The surface that the binder covers on the nucleoid-associated protein Desti_5033, a bacterial protein, is mostly helical. One helix offers a long greasy stripe of leucine, isoleucine and alanine edged with glutamines. A second adds more greasy side chains beside a lysine, an arginine and an aspartate, and the chain's tail lies at one end. Structures and effects here are all computed; no binding has been measured.

Target sequence: MFGMKDLIQQAQGLQAKLKDIQDDLAQKTVTGSAGGDMVIVEVSGSQEIISIKIEKELIDPNEMEFLQDLIVAATNDALKKSRDLLAEEMAKATGGLKIPGLF

Starting binder, a minibinder: NGKKKMSKERIKRIKKLIKKLAKYAKKFAKTFAKYLANVIEGMIEETESVRRQRKNYIVDLFDYLLKMVNTLVELLLAIAED

The predicted pose of the binder on its target:
């Protein structure tokens, strides 16, 4: 008799492993910065923006575009690091298998 | 032996789950093909754009895999209720 219970157990095992990865990522954060830490963006491992910190010296109506550019740069830096974190966690879950482009 | 009659609602749910699983598997397969094409492009010329696209495909693949496995578990449990 094929093992329907065994199949369910295997699928639930994989589900639990993927959920553990997701939960681990959600608890981890990375930061991106621009302008020598004048703008710092914190992003979760699940790619949600948590906070943006801006140095008060950047608050100038005459420098609005510069501030906007720094925010974009810091946010993109944080998101890149978040994607790197996901790739690292997937490598751990696969037992360190080397797949081109995953590291 | 008195077999338990499977309700129309249970059959509809199982069919829905099969369709949902097929949808995510198709999306996973399409994204995986793009990932492989990106890997080949990188072997010819590895640029920052190619690397960024690859990381985006990896994120999408993980998302679809999670959805596939969640749907598969629901389907197997619905079938095994008997």
């Amino acid at each position: 008799m094929f093992g329907m219970k065994d199949l369910i157990q295997q699928a639930q095992g994989l589900q639990a492993k993927l959920k553990d990865i997701q939960d681990d990522l959600a608890q981890k954060t990375v930061t991106g910065s621009a302008g020598g830490d004048m703008v710092i963006v914190e992003v979760s491992g699940s790619q949600e923006i948590i906070s943006i910190k801006i140095e008060k010296e950047l608050i100038d109506p005459n420098e609005m575009e510069f501030l906007q550019d720094l925010i974009v740069a810091a946010t993109n830096d944080a998101l890149k690091k978040s994607r790197d974190l996901l790739a690292e966690e997937m490598a751990k879950a696969t037992g360190g298998l080397k797949i081109p482009g995953l590291f | 032996n008195g077999k338990k009659k499977m309700s129309k609602e249970r059959i509809k749910r199982i069919k829905k789950l099969i369709k949902k699983l097929a949808k995510y598997a198709k999306k996973f397969a399409k994204t995986f093909a793009k990932y492989l094409a990106n890997v080949i492009e990188g072997m010819i010329e590895e640029t920052e754009s190619v690397r960024r696209q690859r990381k985006n495909y990896i994120v999408d693949l993980f998302d679809y895999l999670l959805k596939m496995v969640n749907t598969l578990v629901e389907l197997l449990l619905a079938i095994a209720e008997d």

In the starting model, helix 2 of the binder does most of the work. V69, V73, L76 and L77 follow the target's stripe from L18 down to L7, F62 sits between the target's two helices, and K55 pairs with target D84. Helix 1 adds Y35 and V39 near the target's tail.

Q: The starting design is the first running best. How does the variant R54→K/N56→R/I58→L, all on helix 2, compare with it?

A: Predicted affinity is about the same, so the start remains the running best. K54 loses R54's contact with target G101. R56 still lies against target R83 but gives up N56's H-bond, and L58 keeps M90 but not L102. Y35 also loses I99. R56 probably sits poorly beside the like-charged R83, though the contacts don't show what offsets this.

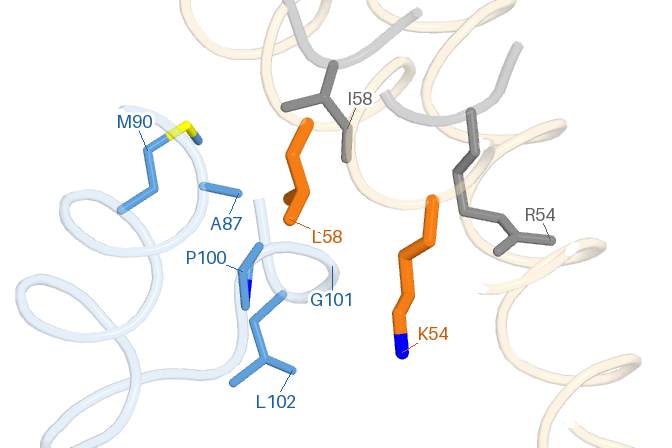
I58→L and R54→K near target M90, P100, G101 and L102, with old side chains gray, new ones orange and target residues blue. Here and below, any dashes link polar atoms that lie close in one sampled model; the description keeps to bonds found in a majority of the models.

Q: What does R52→Q/D63→Y/L66→I do, again on helix 2?

A: It is predicted to boost binding, and all three changes carry forward into the new running best. Q52 now rests on target K80, where R52 had no steady contact. Y63 lightly touches Q22, S46 and Q47, and I66 keeps L18 while adding Q22. Y35 loses I99 and F62 loses L18. Removing R52's positive charge near K80 may help, but the changes arrive together.

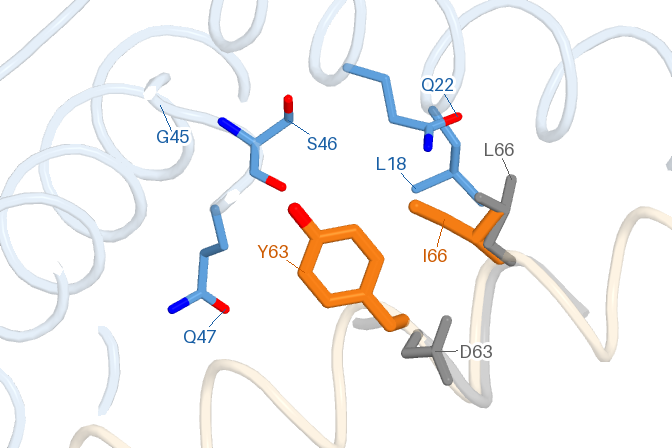
L66→I and D63→Y, with target L18, Q22, S46 and Q47 among the residues drawn.

Q: Next comes Y35→T on helix 1 with V59→Q/L77→Q on helix 2. Does predicted binding move?

A: Hardly; the variant ranks level and the running best stands. T35 only brushes target L102, and Y35 had no steady contact. Q59 gives up R83, keeps L86 and gains an H-bond to Q47. Q77 reduces L77's firm contact with I8 to a light touch there and on Q12. Elsewhere R54 gains L102 and I58 gains F103, which may offset the poorer match of polar Q77 to greasy I8.

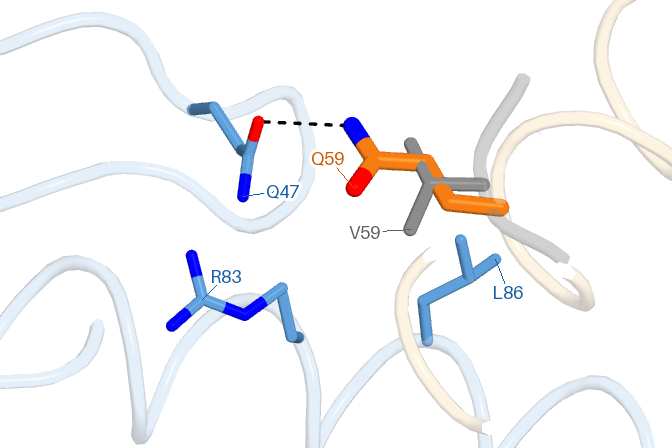
V59→Q beside target Q47, R83 and L86.

Q: Near the end of helix 2, what follows from L76→V/I79→V/A80→S?

A: A predicted loss, so the running best is unchanged. V76 keeps target I8 but drops L7. The light touches of I79 on M4, and of A80 on M4 and I8, disappear. The shorter side chains at 76 and 79 probably cover this greasy end less well.

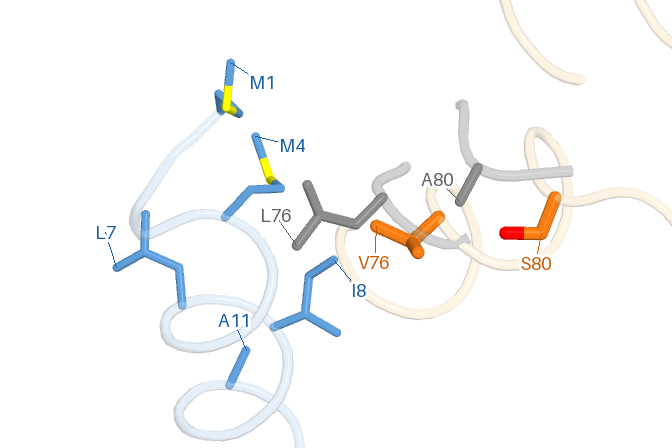
L76→V and A80→S near target M4, L7, I8 and A11.

Q: How does I58→Y/F62→L/A80→P on helix 2 fare?

A: It is predicted to diminish binding and is not kept. Y58 gains target M90, I99 and L102, where I58 had no steady contact. L62 holds L86 and M90 but loses F62's contacts with I21 and Q22, and P80 loses A80's light touches on M4 and I8. The smaller L62 likely fills less of the space between the target's helices.

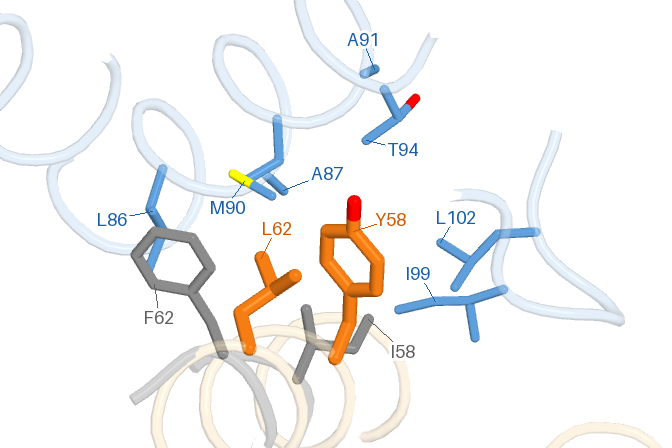
F62→L and I58→Y, with target L86, M90, I99 and L102 among the residues drawn.

Q: And N56→T/V73→S/L76→F, also on helix 2?

A: Predicted affinity is much lower, and the running best stays. T56 brushes target R83 just as N56 did. S73 swaps V73's contacts with A11, Q12 and Q15 for one H-bond to Q15. F76 keeps L7 and I8 and adds M4 and A11, while K55 stops resting on D84. Small, polar S73 may leave the stripe poorly covered, though no single change is isolated.

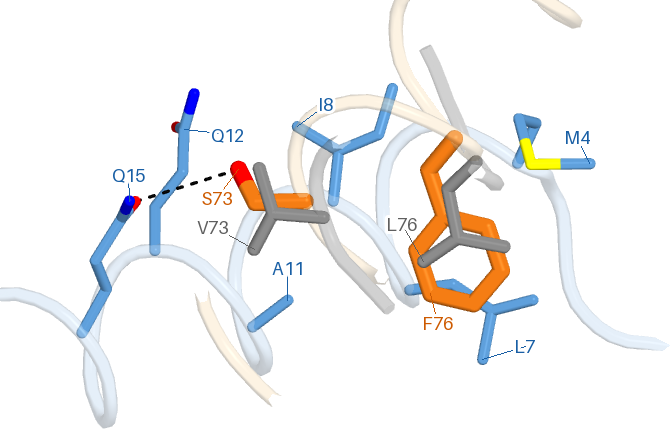
L76→F and V73→S near target M4, L7, I8, A11, Q12 and Q15.

Q: What if helix 2 takes Q52→A/I66→L/L77→N?

A: Predicted binding drops, and the variant is set aside. A52 has no steady contact with target K80, which Q52 had covered. L66 keeps L18 but loses Q22, and N77 only grazes I8 and Q12. A polar side chain at 77 probably serves I8 less well than leucine.

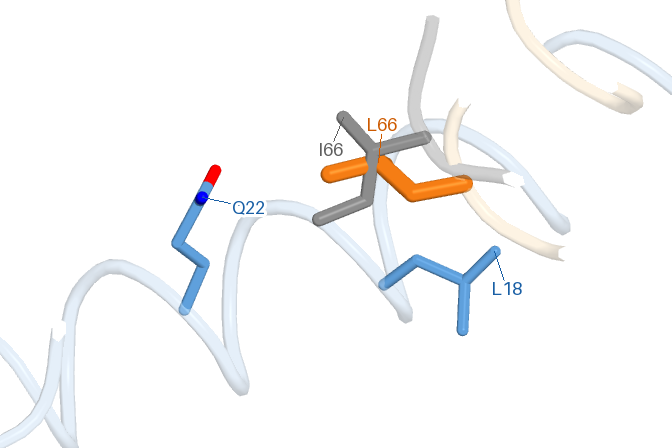
I66→L beside target L18 and Q22.

Q: What is the effect of Q52→E/V69→K/V73→Q on the same helix?

A: A large predicted loss; the running best holds. The model settles on no trustworthy arrangement, so new contacts can't be read. At stake were Q52 on target K80, V69 on L14, Q15 and L18, and V73 on A11, Q12 and Q15. A charged K69 is likely a poor partner for the two leucines.

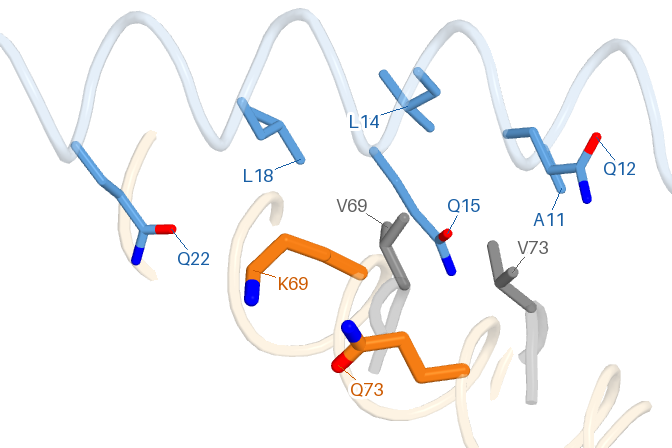
V69→K and V73→Q near target A11, Q12, L14, Q15 and L18.

Q: How does Q52→V/F62→W/V73→L on helix 2 compare?

A: It is predicted to bind less well, so nothing carries forward. V52 merely grazes target K80. W62 keeps I21, L86 and M90, trading Q22 for L18. L73 retains A11 and Q12 but loses Q15. Valine at 52 probably suits charged K80 less than polar glutamine does.

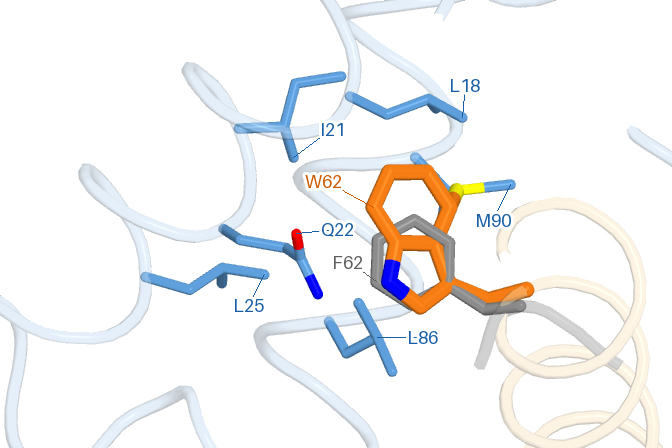
F62→W among target L18, I21, Q22, L86 and M90.

Q: And L65→W/V69→M/V73→T, further along the stripe?

A: Predicted affinity falls sharply, and the running best remains. Again no dependable pose emerges. The old side chains covered target L18 (L65), L14, Q15 and L18 (V69), and A11, Q12 and Q15 (V73). The much larger W65 may not fit, but the changes can't be separated.

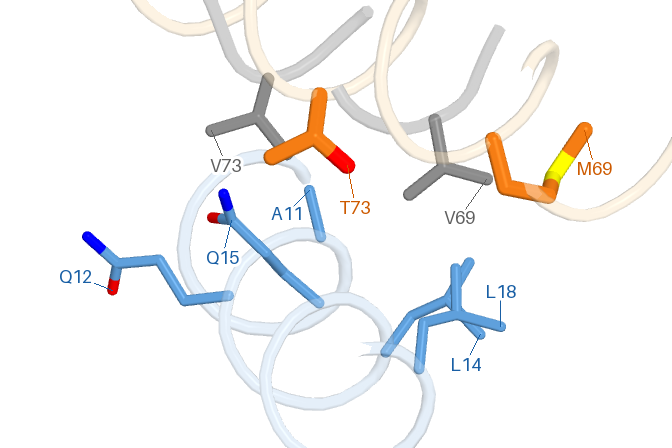
V73→T and V69→M near target A11, Q12, L14, Q15 and L18.

Q: What does M43→L on helix 1 do together with K55→H/V59→A on helix 2?

A: This brings a predicted gain, and all three changes join the running best. L43, like M43, has no steady target contact. H55 exchanges K55's salt bridge with target D84 for an H-bond, still rests on D84 and adds A87. A59 only lightly touches Q47, R83 and L86, less than V59 did. R51 now forms a salt bridge with D84, which may replace the charge pairing K55 gave up.

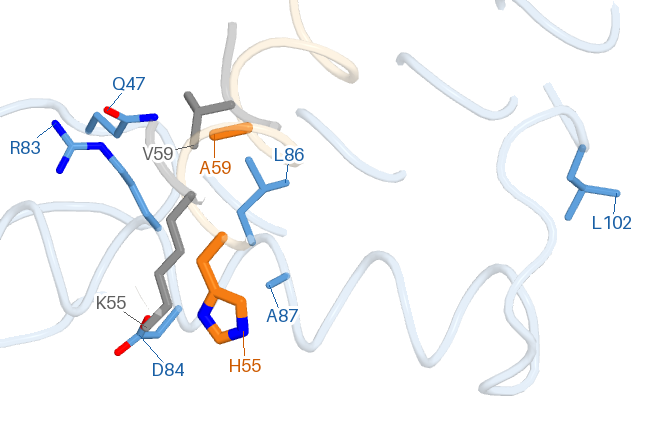
K55→H and V59→A near target Q47, R83, D84, L86 and A87.

Q: Three leucines on helix 2 change in L65→A/L76→V/L77→S. With what result?

A: Predicted binding is weaker, and the leucines stay. A65 barely reaches target L18, and S77 makes only slight contact with I8. V76 holds L7 and I8 and even adds M4. The smaller side chains at 65 and 77 probably leave the stripe less covered.

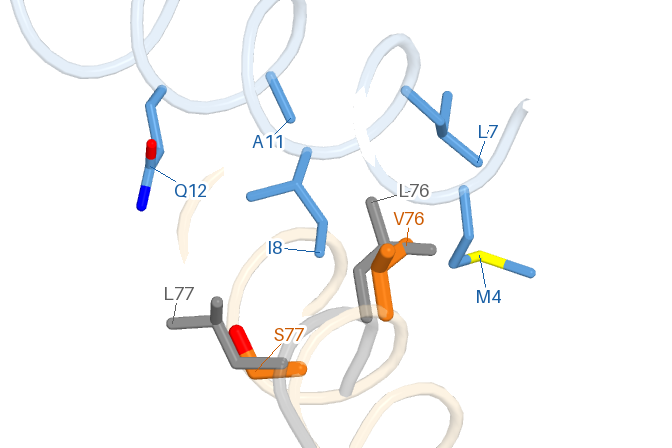
L76→V and L77→S near target M4, L7, I8, A11 and Q12.

Q: How does N56→S/F62→W/L76→Q on helix 2 do?

A: It shows a predicted loss and is not adopted. W62 keeps all of F62's partners, target L18, I21, L86 and M90, and adds contact and an H-bond with Q22. But S56 only brushes R83, Q76 keeps I8 without L7, and I66 loses L18. Polar Q76 is probably a weaker match for the greasy L7.

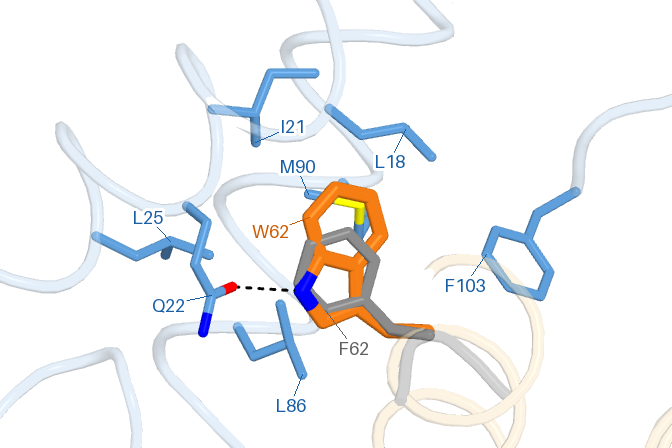
F62→W among target L18, I21, Q22, L86 and M90.

Q: What comes of F32→M on helix 1 with I66→S/V73→T on helix 2?

A: Predicted affinity is lower, so the running best stands. Position 32 has no steady target contact before or after. S66 only skims target L18, and T73 keeps Q15 but loses A11 and Q12. More polar side chains likely suit this greasy stretch less well.

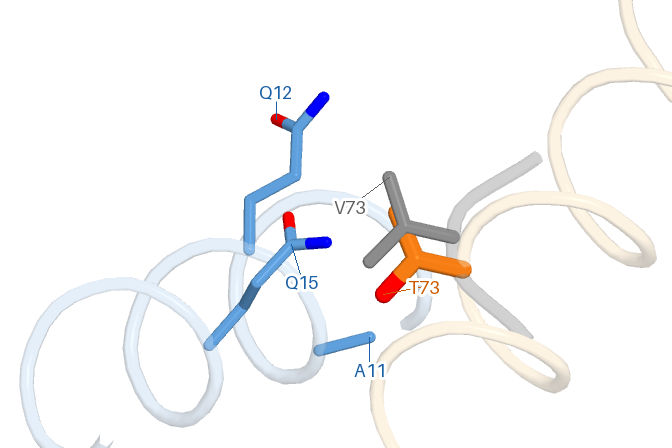
V73→T near target A11, Q12 and Q15.

Q: And H55→A/V73→F/L76→V on helix 2?

A: It is predicted to diminish binding greatly; the variant is dropped. The model gives no reliable pose. Before the change, H55 held target D84 and A87, V73 covered A11, Q12 and Q15, and L76 covered L7 and I8. A55 has no polar side chain to offer D84, a probable part of the cost.

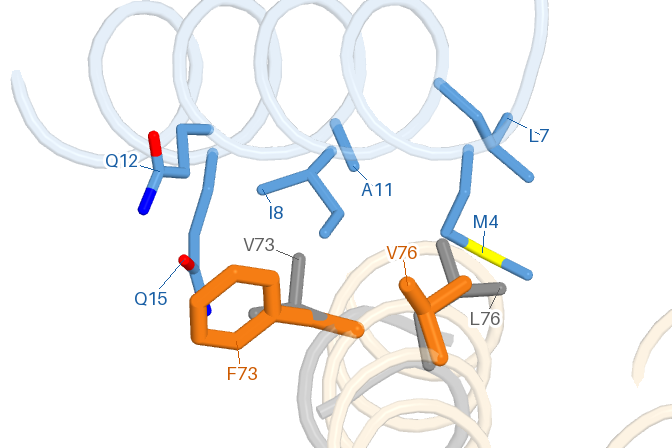
V73→F and L76→V near target L7, I8, A11, Q12 and Q15.

Q: Three tyrosines enter helix 2 in H55→Y/L65→Y/V73→Y. What is the outcome?

A: A large predicted loss, leaving the running best in place, even though contacts grow. Y55 loses the H-bond to target D84 but still rests on D84 and A87 and adds E88. Y65 adds L14 and I99 to L18, Y73 adds I8 to V73's partners, and I66 gains Q22. The contacts don't explain the drop; crowding by bulky rings is one possibility.

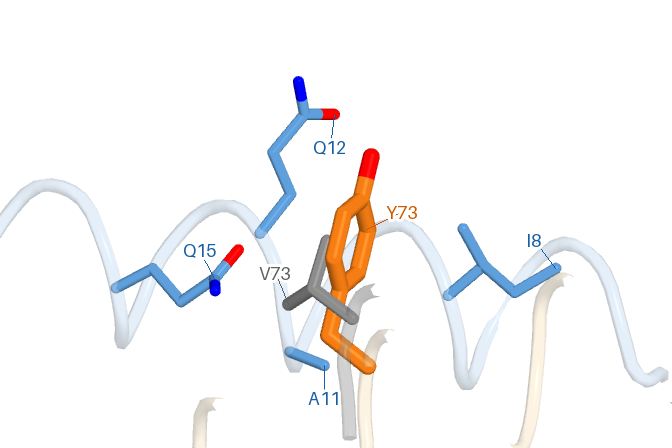
V73→Y near target I8, A11, Q12 and Q15.

Q: What does R51→E/F62→Y/N70→V do to helix 2?

A: Predicted binding is far weaker, and none of it is kept. No credible pose results. R51 had a salt bridge with target D84 despite lying near like-charged K80, F62 touched L18, I21, L86 and M90, and N70 had an H-bond to Q15. E51 would bring a negative charge towards negative D84, a likely penalty.

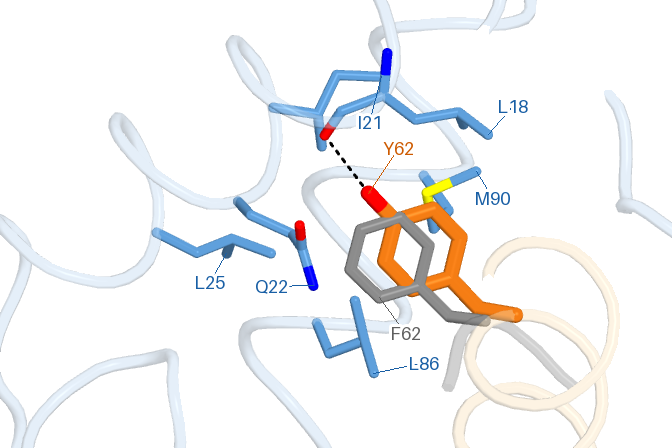
F62→Y among target L18, I21, Q22, L86 and M90.

Q: How does H55→M/L65→F/L76→M on helix 2 rank?

A: Below the running best, with a predicted loss. M55 loses the H-bond and only grazes target D84 and A87. F65 keeps L18 and adds L14 and F103, M76 keeps L7 and I8, and I66 gains Q22. Nonpolar M55 probably answers charged D84 less well than histidine.

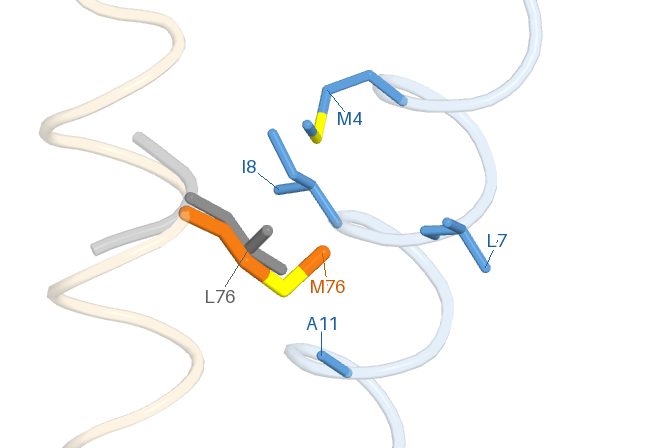
L76→M near target M4, L7, I8 and A11.

Q: What about N1→S at the start of the chain, N38→A on helix 1 and E45→K in the loop between the helices?

A: Predicted affinity is higher, and all three changes carry forward. None of these positions has a steady target contact before or after. Elsewhere, Y35 gains an H-bond to the backbone of target L102, and V39 gains G101 and L102. Any benefit is presumably indirect, and the contacts don't say which change brings it.

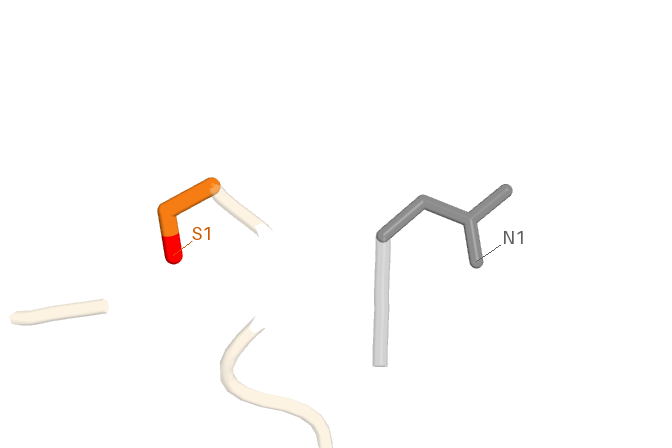
N1→S, with the old binder laid onto the new pose and no target residue close enough to be drawn.

This last variant is the overall best, with a large predicted gain over the start. It carries R52→Q/D63→Y/L66→I, M43→L/K55→H/V59→A and N1→S/N38→A/E45→K.

Final binder: SGKKKMSKERIKRIKKLIKKLAKYAKKFAKTFAKYLAAVIEGLIKETESVRQQRHNYIADLFYYLIKMVNTLVELLLAIAED

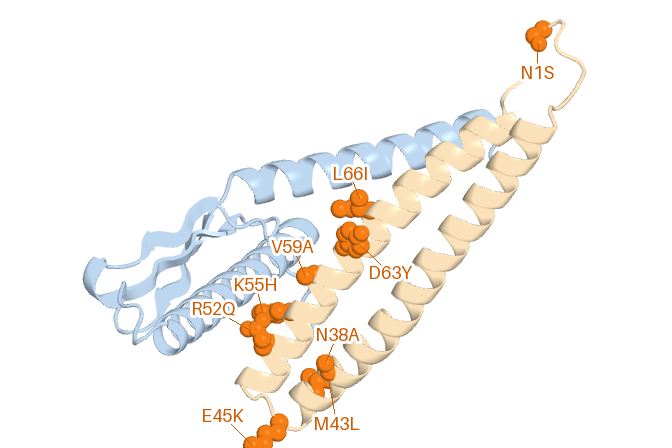
The whole final complex, with the target pale blue, the binder pale orange and the side chains that differ from the start shown as orange spheres.

Q: What, then, does this target want from a binder?

A: The predictions favor a greasy, closely sized ridge along helix 2. V69, V73 and L76 face the target's stripe from L18 to L7, and every replacement tried there came in a losing variant, whether larger, smaller or more polar. L65 on target L18 and F62 between the helices follow the same pattern. Extra contact was no guarantee: W62 and Y73 both gained partners in losing variants. Isoleucine at 66 arrived with a gain, while leucine and serine there came with losses. Position 77 is less clear, since glutamine ranked level in one set but asparagine and serine sat in losing ones.

Around the target's charged patch, the predictions favor polar or suitably charged side chains: Q52 by K80, H55 by D84, and R51 where it can pair with D84. N70, with its H-bond to Q15, also looks worth keeping. Position 59 seems more tolerant, as glutamine ranked level and alanine came with a gain.

What to avoid, on these predictions, is charge or added polarity on the greasy ridge, oversized rings at 65 and 73, and a negative charge at 51. Because changes always came in groups, each lesson about a single position remains tentative.